Mutations in a minibinder against a bacterial helix-turn-helix protein

The target was a bacterial helix-turn-helix protein, possibly a single domain of a longer chain. Its binding site was a polar, largely helical surface, rich in serine and in positively charged side chains. The binder was a 94-residue minibinder. All structures and outcomes described here were computational predictions, and none was tested by experiment.

Target sequence: MLISHIGDLIKKSPYKREYIQDYMGVSRNTLSSWCSGKHSPKMEDAHKLADLLEVSIDDLYTYKREE

Starting binder sequence: SLKDFDPSDQDIEDVLDVLKKQGKTVDDLKTPDDILNLAYDTYANKTGKPASYEAQDAAVEFYYENGISDQDIKDNAAEIVATLVRFILAFENQ

In silico complex, binder last:
């Protein structure tokens, strides 16, 4: 199970959602799906987003092993 | 679940009124984005303010958790939008 931290990281950032949408080239609903954790960015987008937010790519998610 | 937010006939009419103002018909609603964006527009028209980002994130999660298919959109677009508007209204009032 992958737990998304993208919503919290964006909320803590100085960037508005619209700026991040334009910077990443994604729709508002795509960004919302990343924030809710329902969908994940592809690897290139994940790295680009982590770079923008000045975090490690490992900060975007916590992986929990399912039993 | 969808049934927790069953829309009234008036809720559906509110959706259709917004579509009409946009120069669109139900047949123009084909994708999850079409559905979700109309829900946000209908919410804003009804309340006078935009849905919060938290409500939009929750609505996207709710949409995909309910497994809404392309055929569901084709058959029930206005009802699905109205359901999402009720979900957003409930989210914002808690």
């Amino acid at each position: 199970m992958l737990i998304s931290h993208i919503g919290d990281l964006i909320k803590k950032s100085p960037y508005k959602r619209e700026y991040i949408q334009d910077y990443m080239g994604v729709s508002r609903n795509t960004l919302s799906s990343w924030c809710s954790g329902k969908h994940s960015p592809k690897m290139e987008d994940a790295h680009k987003l982590a770079d923008l937010l000045e975090v490690s790519i490992d900060d975007l998610y916590t992986y929990k092993r399912e039993e | 679940s969808l049934k927790d937010f069953d829309p009234s006939d008036q809720d559906i009419e509110d959706v259709l009124d917004v579509l009409k103002k946009q120069g669109k018909t139900v047949d123009d609603l084909k994708t999850p984005d079409d559905i979700l964006n109309l829900a946000y527009d209908t919410y804003a028209n009804k309340t006078g303010k935009p849905a919060s980002y938290e409500a939009q994130d929750a609505a996207v999660e709710f949409y995909y958790e309910n497994g809404i298919s392309d055929q569901d959109i084709k058959d029930n677009a206005a009802e699905i939008v109205a359901t999402l508007v009720r979900f957003i209204l409930a989210f914002e009032n808690q």

In the starting model, binder helix 2 placed Asp33, Leu36, Asn37 and Tyr40 around target Asn29, with the latter two also reaching Arg28. On binder helix 3, Tyr53, Glu54 and Asp57 faced target Lys11, Arg17 and Ser32. Further along, binder Val60 rested on target Asn29, Ser32 and Ser33, while binder Tyr64 and Glu65 met the target loop holding Lys38 and His39. Each variant was compared with the parent sequence, meaning the best design up to that point.

The first variant carried Glu65→Asp in helix 3. Of the two, the parent sequence and the variant, the variant was predicted to be the better binder. Glutamate had only rested against target Lys38, whereas aspartate formed a salt bridge with it. The charge was unchanged, so the shorter side chain probably placed its carboxylate better. Binder Tyr40 lost its packing against target Asn29 but kept its hydrogen bond there. Asp65 was carried forward.

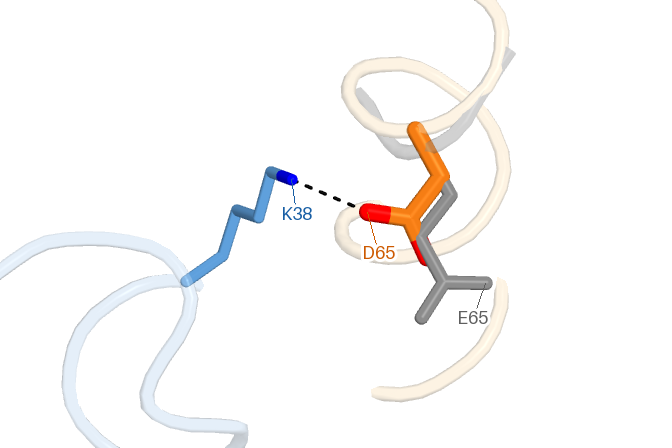
Binder Glu65→Asp beside target Lys38, with the old side chain in gray, the new one in orange and the target residue in blue. The close-ups each come from a single predicted structure, whose polar contacts are dashed; a bond that most other predictions lack is treated as absent in the text.

For Asp33→Arg in helix 2, the computed effect on binding was strongly unfavorable. Asp33 had made a hydrogen bond to target Asn29, and the variant could not be placed reliably on the target. A long, positive side chain was presumably a poor substitute for a short hydrogen-bond acceptor, especially near target Arg28. Asp33 was retained.

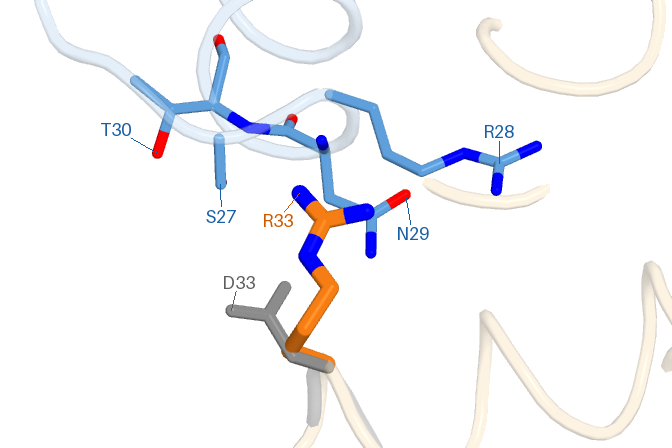
Binder Asp33→Arg, overlaid on the parent's pose, with target Ser27, Arg28, Asn29 and Thr30.

Computationally, the binder carrying Asn37→Trp in helix 2 bound far less well than the parent sequence. Asn37 had been hydrogen-bonded to target Asn29, and with tryptophan no dependable binding arrangement emerged. The bulky indole probably could not reproduce the close polar pairing of two small amides. The mutation was dropped.

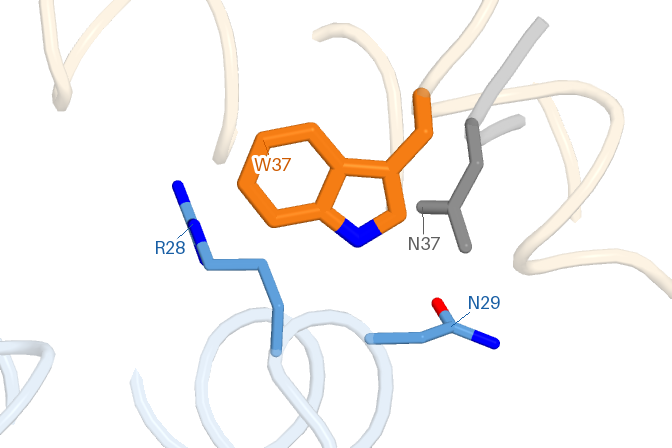
Binder Asn37→Trp with target Arg28 and Asn29.

The binder with Asp57→Lys in helix 3 was a much weaker predicted hit than the parent sequence. Asp57 had formed a salt bridge with target Arg17 while lying against target Ser32 and hydrogen-bonding to it. The variant's position on the target was uncertain, but reversing the charge would be expected to turn attraction to Arg17 into repulsion. The parent sequence stood.

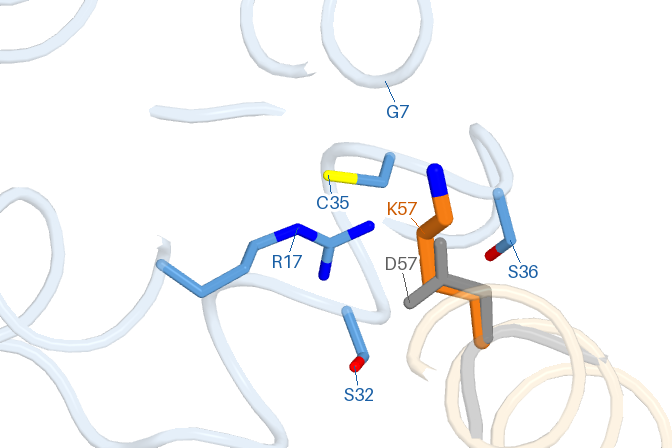
Binder Asp57→Lys, overlaid on the parent's pose, with target Gly7, Arg17, Ser32, Cys35 and Ser36.

Glu61→Ala in helix 3 improved predicted binding. The glutamate had only grazed target Ser36, and alanine made similarly faint contact with target Ser36 and Lys38, so the contacts did not explain the gain. Alanine may have helped by favoring the helix, or by removing a flexible, charged side chain that had no firm partner. Ala61 joined Asp65 in the parent sequence.

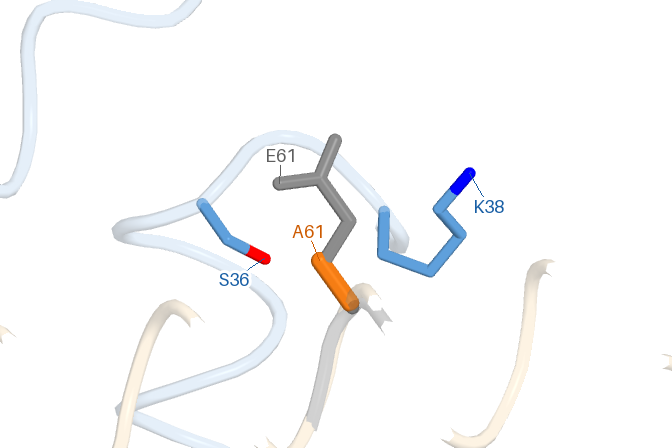
Binder Glu61→Ala with target Ser36 and Lys38.

Between the parent sequence and the Asp57→Glu variant, the parent was by far the better predicted binder. Glutamate kept the salt bridge to target Arg17 and lay against target Ser32 and Cys35, but the hydrogen bond to Ser32 disappeared, as did binder Val60's contact with that serine. New contacts from binder Asp33 to target Ser27 and from binder Tyr40 to target Asn29 did not compensate. Charge alone thus seemed insufficient, and aspartate's length probably let it engage Arg17 and Ser32 together. Asp57 stayed.

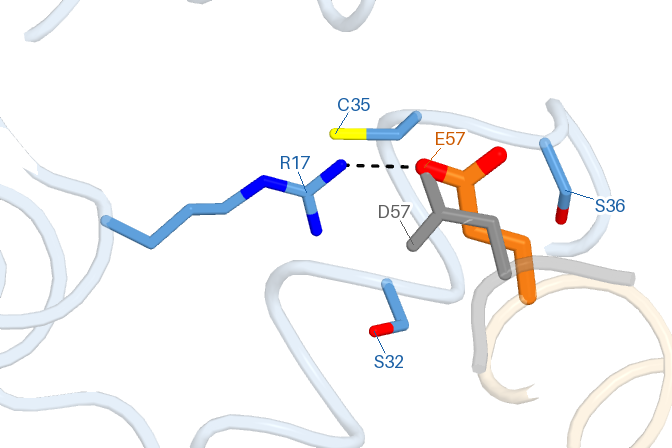
Binder Asp57→Glu with target Arg17, Ser32, Cys35 and Ser36.

The combined effect of Asp33→Thr and Tyr40→Asp, both in helix 2, was computed to be highly unfavorable. Both original residues had hydrogen-bonded to target Asn29, and the tyrosine had also leaned on target Arg28. The variant gave no trustworthy model of the complex. Disturbing two partners of Asn29 at once was a plausible cause, although the mutations' separate effects were unknown. Neither was kept.

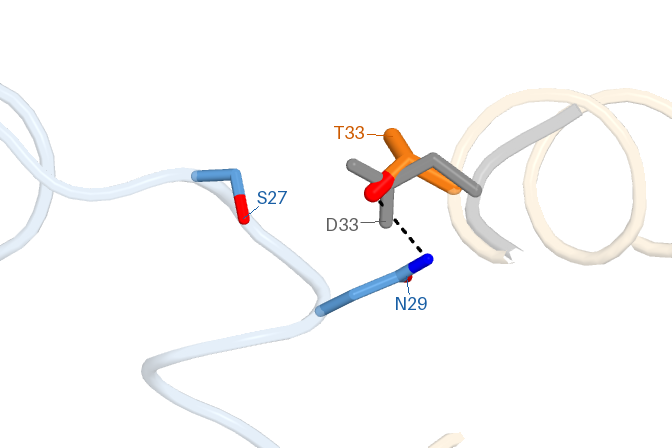
Binder Asp33→Thr with target Ser27 and Asn29.

In the calculations, the binder carrying Tyr53→Val in helix 3 bound much more weakly than the parent sequence. Tyrosine had lain against target Arg17 and hydrogen-bonded to target Glu18, whereas valine, apparently too short, made no lasting contact. Also lost were the Glu54 salt bridge to target Lys11, the Asn37 hydrogen bond to target Arg28 and the packing of Asp57 against target Ser32. Binder Gln56 engaged target Arg28 and binder Asp33 bonded to target Ser27, suggesting that the interface had shifted without the ring. Tyr53 was retained.

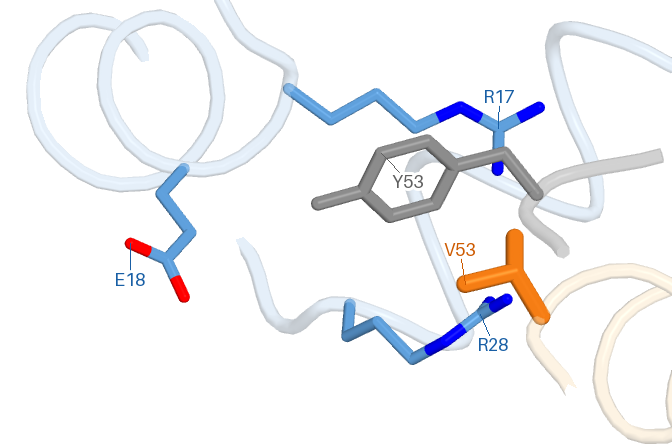
Binder Tyr53→Val with target Arg17, Glu18 and Arg28.

With Val60→Gln in helix 3, the binder was a far weaker computed hit than the parent sequence. Valine had nestled against target Asn29, Ser32 and Ser33, and the glutamine variant had no well-defined bound position. Although those target residues were polar, the space between them probably suited a compact side chain better than a long amide. The mutation was set aside.

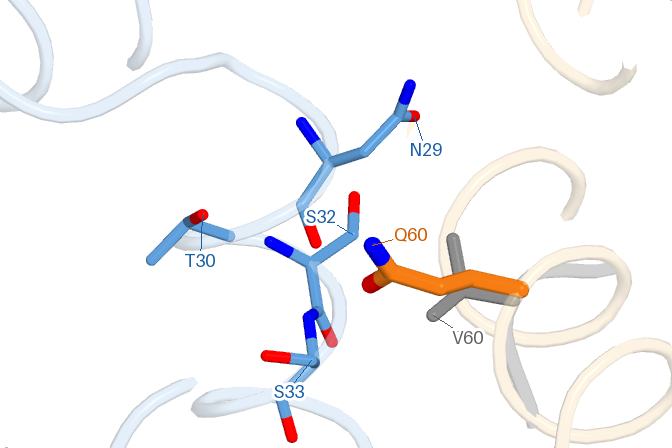
Binder Val60→Gln, overlaid on the parent's pose, with target Asn29, Thr30, Ser32 and Ser33.

Asn37→His in helix 2 together with Glu54→Val in helix 3 greatly weakened predicted binding. In the parent, Asn37 had hydrogen-bonded to target Arg28 and Asn29, and Glu54 had formed a salt bridge with target Lys11. How the variant would sit on the target was unclear. Valine could not supply the charge, and histidine may have fitted the amide's place poorly, but the loss could not be assigned to either alone. Both were discarded.

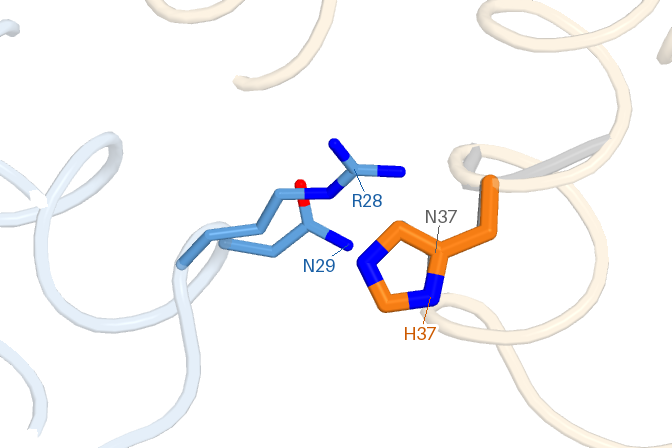
Binder Asn37→His, overlaid on the parent's pose, with target Arg28 and Asn29.

Of the parent sequence and a variant combining Asp6→Ala with Glu54→Asp, the better predicted binder was the variant. Position 6, in a binder loop, had no persistent contact with the target before or after. Asp54 preserved the salt bridge to target Lys11, and further along helix 3, binder Ala61 and Asp65 both settled against target Lys38. The shorter acid may have let the helix sit more snugly, though neither mutation was tested alone. Both entered the parent sequence.

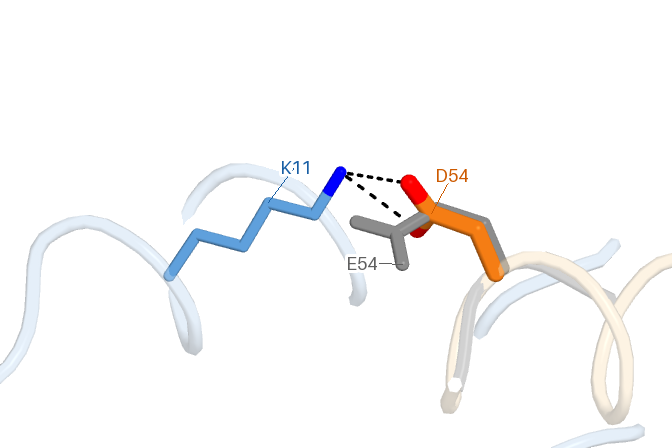
Binder Glu54→Asp with target Lys11.

For Asp57→Thr with Asp65→Gln, both in helix 3, the modelled effect on binding was very unfavorable. Thr57 touched target Cys35 and Ser36 in place of Arg17 and Ser32, and Gln65 only brushed target Lys38. The salt bridges at both positions were therefore gone. Removing two acids from opposite a basic surface was the likely cause, in unknown shares. Both aspartates were retained.

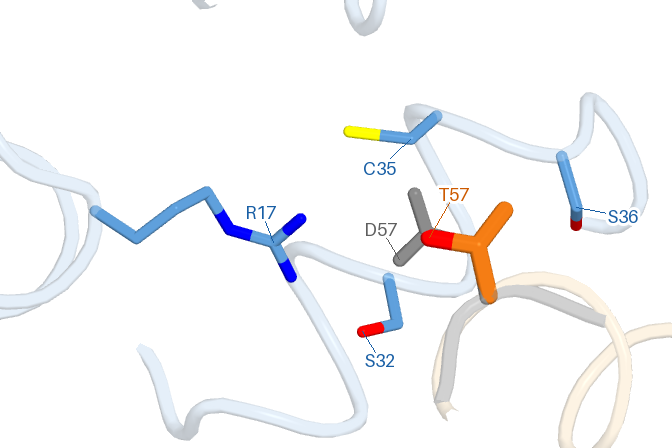
Binder Asp57→Thr with target Arg17, Ser32, Cys35 and Ser36.

Computationally, the binder carrying Leu36→Asp in helix 2 and Val60→Met in helix 3 compared very poorly with the parent sequence. Leucine and valine had both provided nonpolar contact with target Asn29, and no convincing complex was obtained for the variant. Burying a charge at position 36, crowding at position 60, or both could have been responsible. The parent sequence was unchanged.

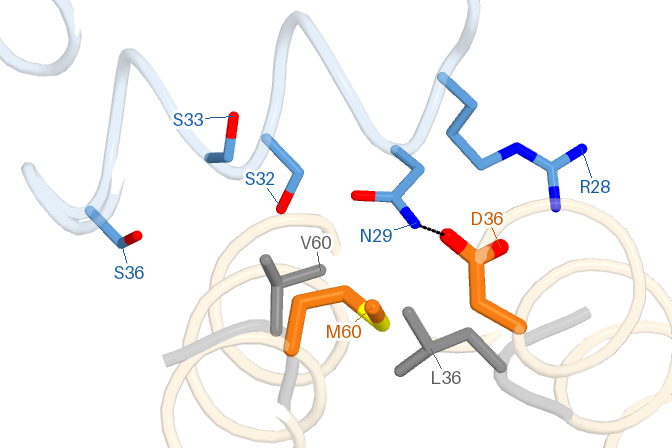
Binder Leu36→Asp and Val60→Met with target Arg28, Asn29, Ser32, Ser33 and Ser36.

The binder with Leu36→Phe and Tyr40→Ser in helix 2 was a much weaker predicted hit than the parent sequence. Phenylalanine maintained leucine's contact with target Asn29. Serine, however, lost tyrosine's hydrogen bond to Asn29 and scarcely reached target Arg28, where the ring had rested. Binder Val60 also lost its hold on Asn29. These changes pointed toward the missing tyrosine, although the bulkier phenylalanine could have contributed. Neither mutation was adopted.

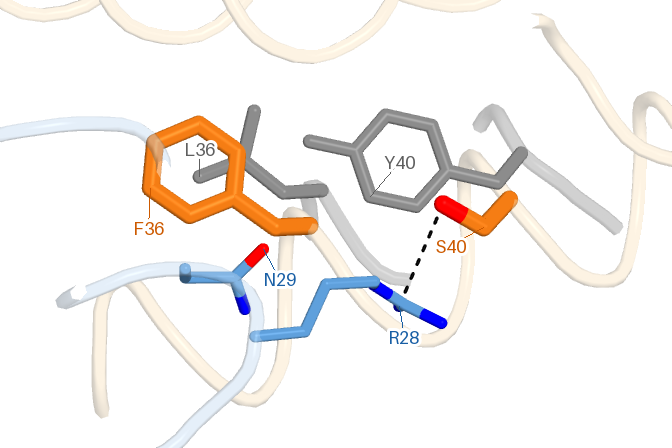
Binder Leu36→Phe and Tyr40→Ser with target Arg28 and Asn29.

Gln56→Tyr in helix 3 weakened predicted binding. Glutamine had made only glancing contact with target Arg28 and Ser32. Tyrosine lay against Arg28 and hydrogen-bonded to it, and binder Tyr40 regained its packing against target Asn29. The contacts did not account for the decline, a reminder that added interactions need not make a better design. Gln56 stayed.

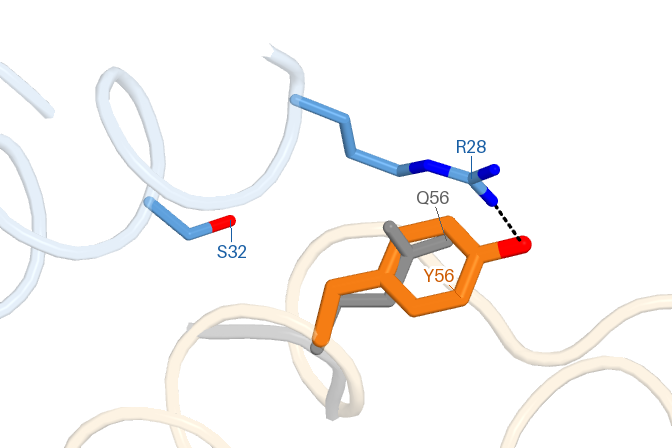
Binder Gln56→Tyr with target Arg28 and Ser32.

Between the parent sequence and the Lys20→Glu variant, neither was clearly the better predicted binder. Position 20 lay in helix 1, where neither side chain engaged the target. Negative charge seemed to offer little at a position with no partner in reach, and Lys20 was kept.

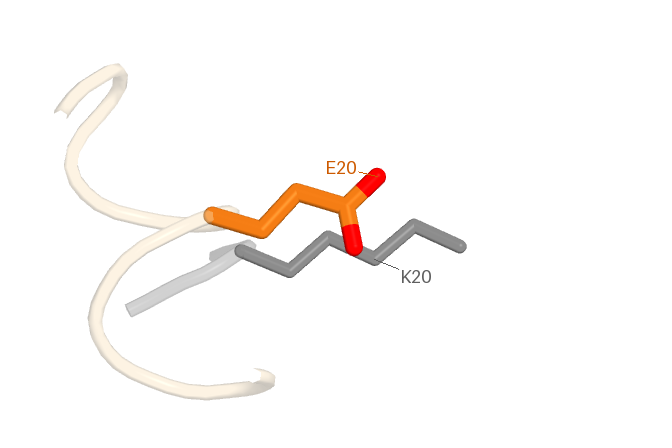
Binder Lys20→Glu, with no target residue near enough to be drawn.

For Ile80→Leu in helix 4, the computed effect on binding was essentially nil. Neither residue made sustained contact with the target, and the similar hydrophobic side chains were probably interchangeable there. Binder Tyr40 picked up packing against target Asn29 without evident benefit. The parent sequence kept Ile80.

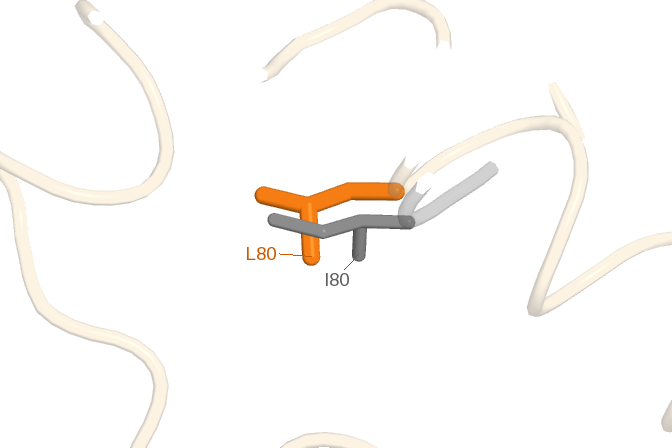
Binder Ile80→Leu, with no target residue close enough to show.

As modelled, the binder carrying Asp54→Ser and Val60→Met in helix 3 bound far less favorably than the parent sequence. Serine gave up the salt bridge and only skimmed target Lys11. Methionine kept valine's partners and added target Ser36, but binder Leu36 lost its contact with target Asn29, Tyr40 its hydrogen bond to that residue, and Asp57 its packing against target Ser32. The longer side chain may have wedged the surfaces apart, though its effect could not be separated from the lost charge. Both mutations were dropped.

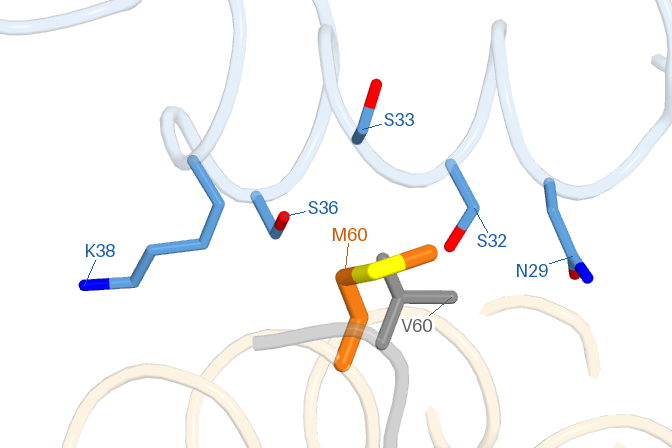
Binder Val60→Met with target Asn29, Ser32, Ser33, Ser36 and Lys38.

With Tyr53→Gln and Ala61→Asn in helix 3, the binder was a far weaker predicted hit than the parent sequence. Gln53 still lay against target Arg17 but lacked the hydrogen bond to target Glu18. Asn61 traded contact with target Lys38 for a hydrogen bond to target Ser36, and binder Asp33 gained one to target Ser27. Meanwhile binder Asp54 lost its salt bridge to target Lys11, and Asp57 and Asp65 no longer fitted closely against target Ser32 and Lys38, respectively. The losses at Lys11 and Ser32 echoed Tyr53→Val, suggesting that the ring helped seat helix 3, although Asn61 may also have mattered. Neither mutation was kept.

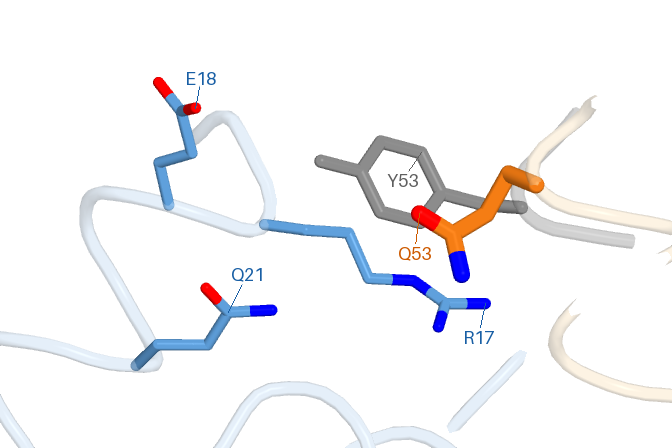
Binder Tyr53→Gln with target Arg17, Glu18 and Gln21.

The best design of the series carried Asp6→Ala, Glu54→Asp, Glu61→Ala and Glu65→Asp. It was predicted to bind far better than the starting binder, and its interface was modelled with confidence.

Final binder sequence: SLKDFAPSDQDIEDVLDVLKKQGKTVDDLKTPDDILNLAYDTYANKTGKPASYDAQDAAVAFYYDNGISDQDIKDNAAEIVATLVRFILAFENQ

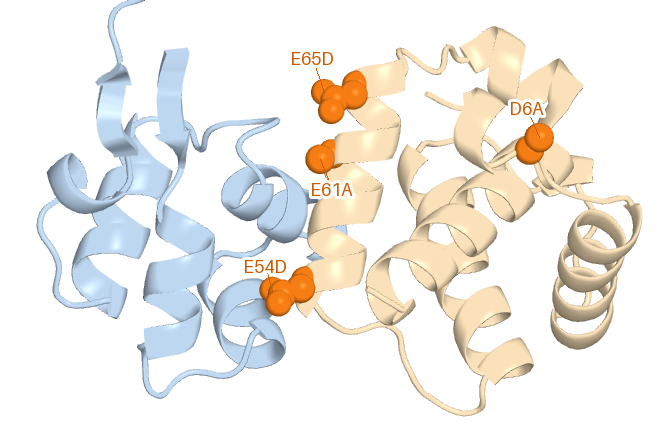
The final complex, with the target in pale blue, the binder in pale orange and the side chains that differ from the start as orange spheres.

Overall, the predictions favored short acids along binder helix 3, each facing a basic target residue: Asp54 with Lys11, Asp57 with Arg17, and Asp65 with Lys38. Aspartate outperformed glutamate in single mutations at 57 and 65, while the evidence at 54 came from a paired change. The predictions also favored Tyr53 against target Arg17 and Glu18, a compact valine at 60 and a small alanine at 61. Binder Tyr64 covered target Lys38 and His39 but was never varied. On helix 2, the preferred arrangement surrounded target Arg28 and Asn29 with the small hydrogen-bonding residues Asp33 and Asn37, supported by Leu36 and Tyr40, both of which were changed only in double mutants.

The predictions argued against positive charge at binder positions 33 and 57, neutralizing the salt-bridging acids, larger side chains at 37, 56 and 60, and smaller replacements for Tyr40 and Tyr53. On this target, the models favored side chains matched to their partners in both charge and length.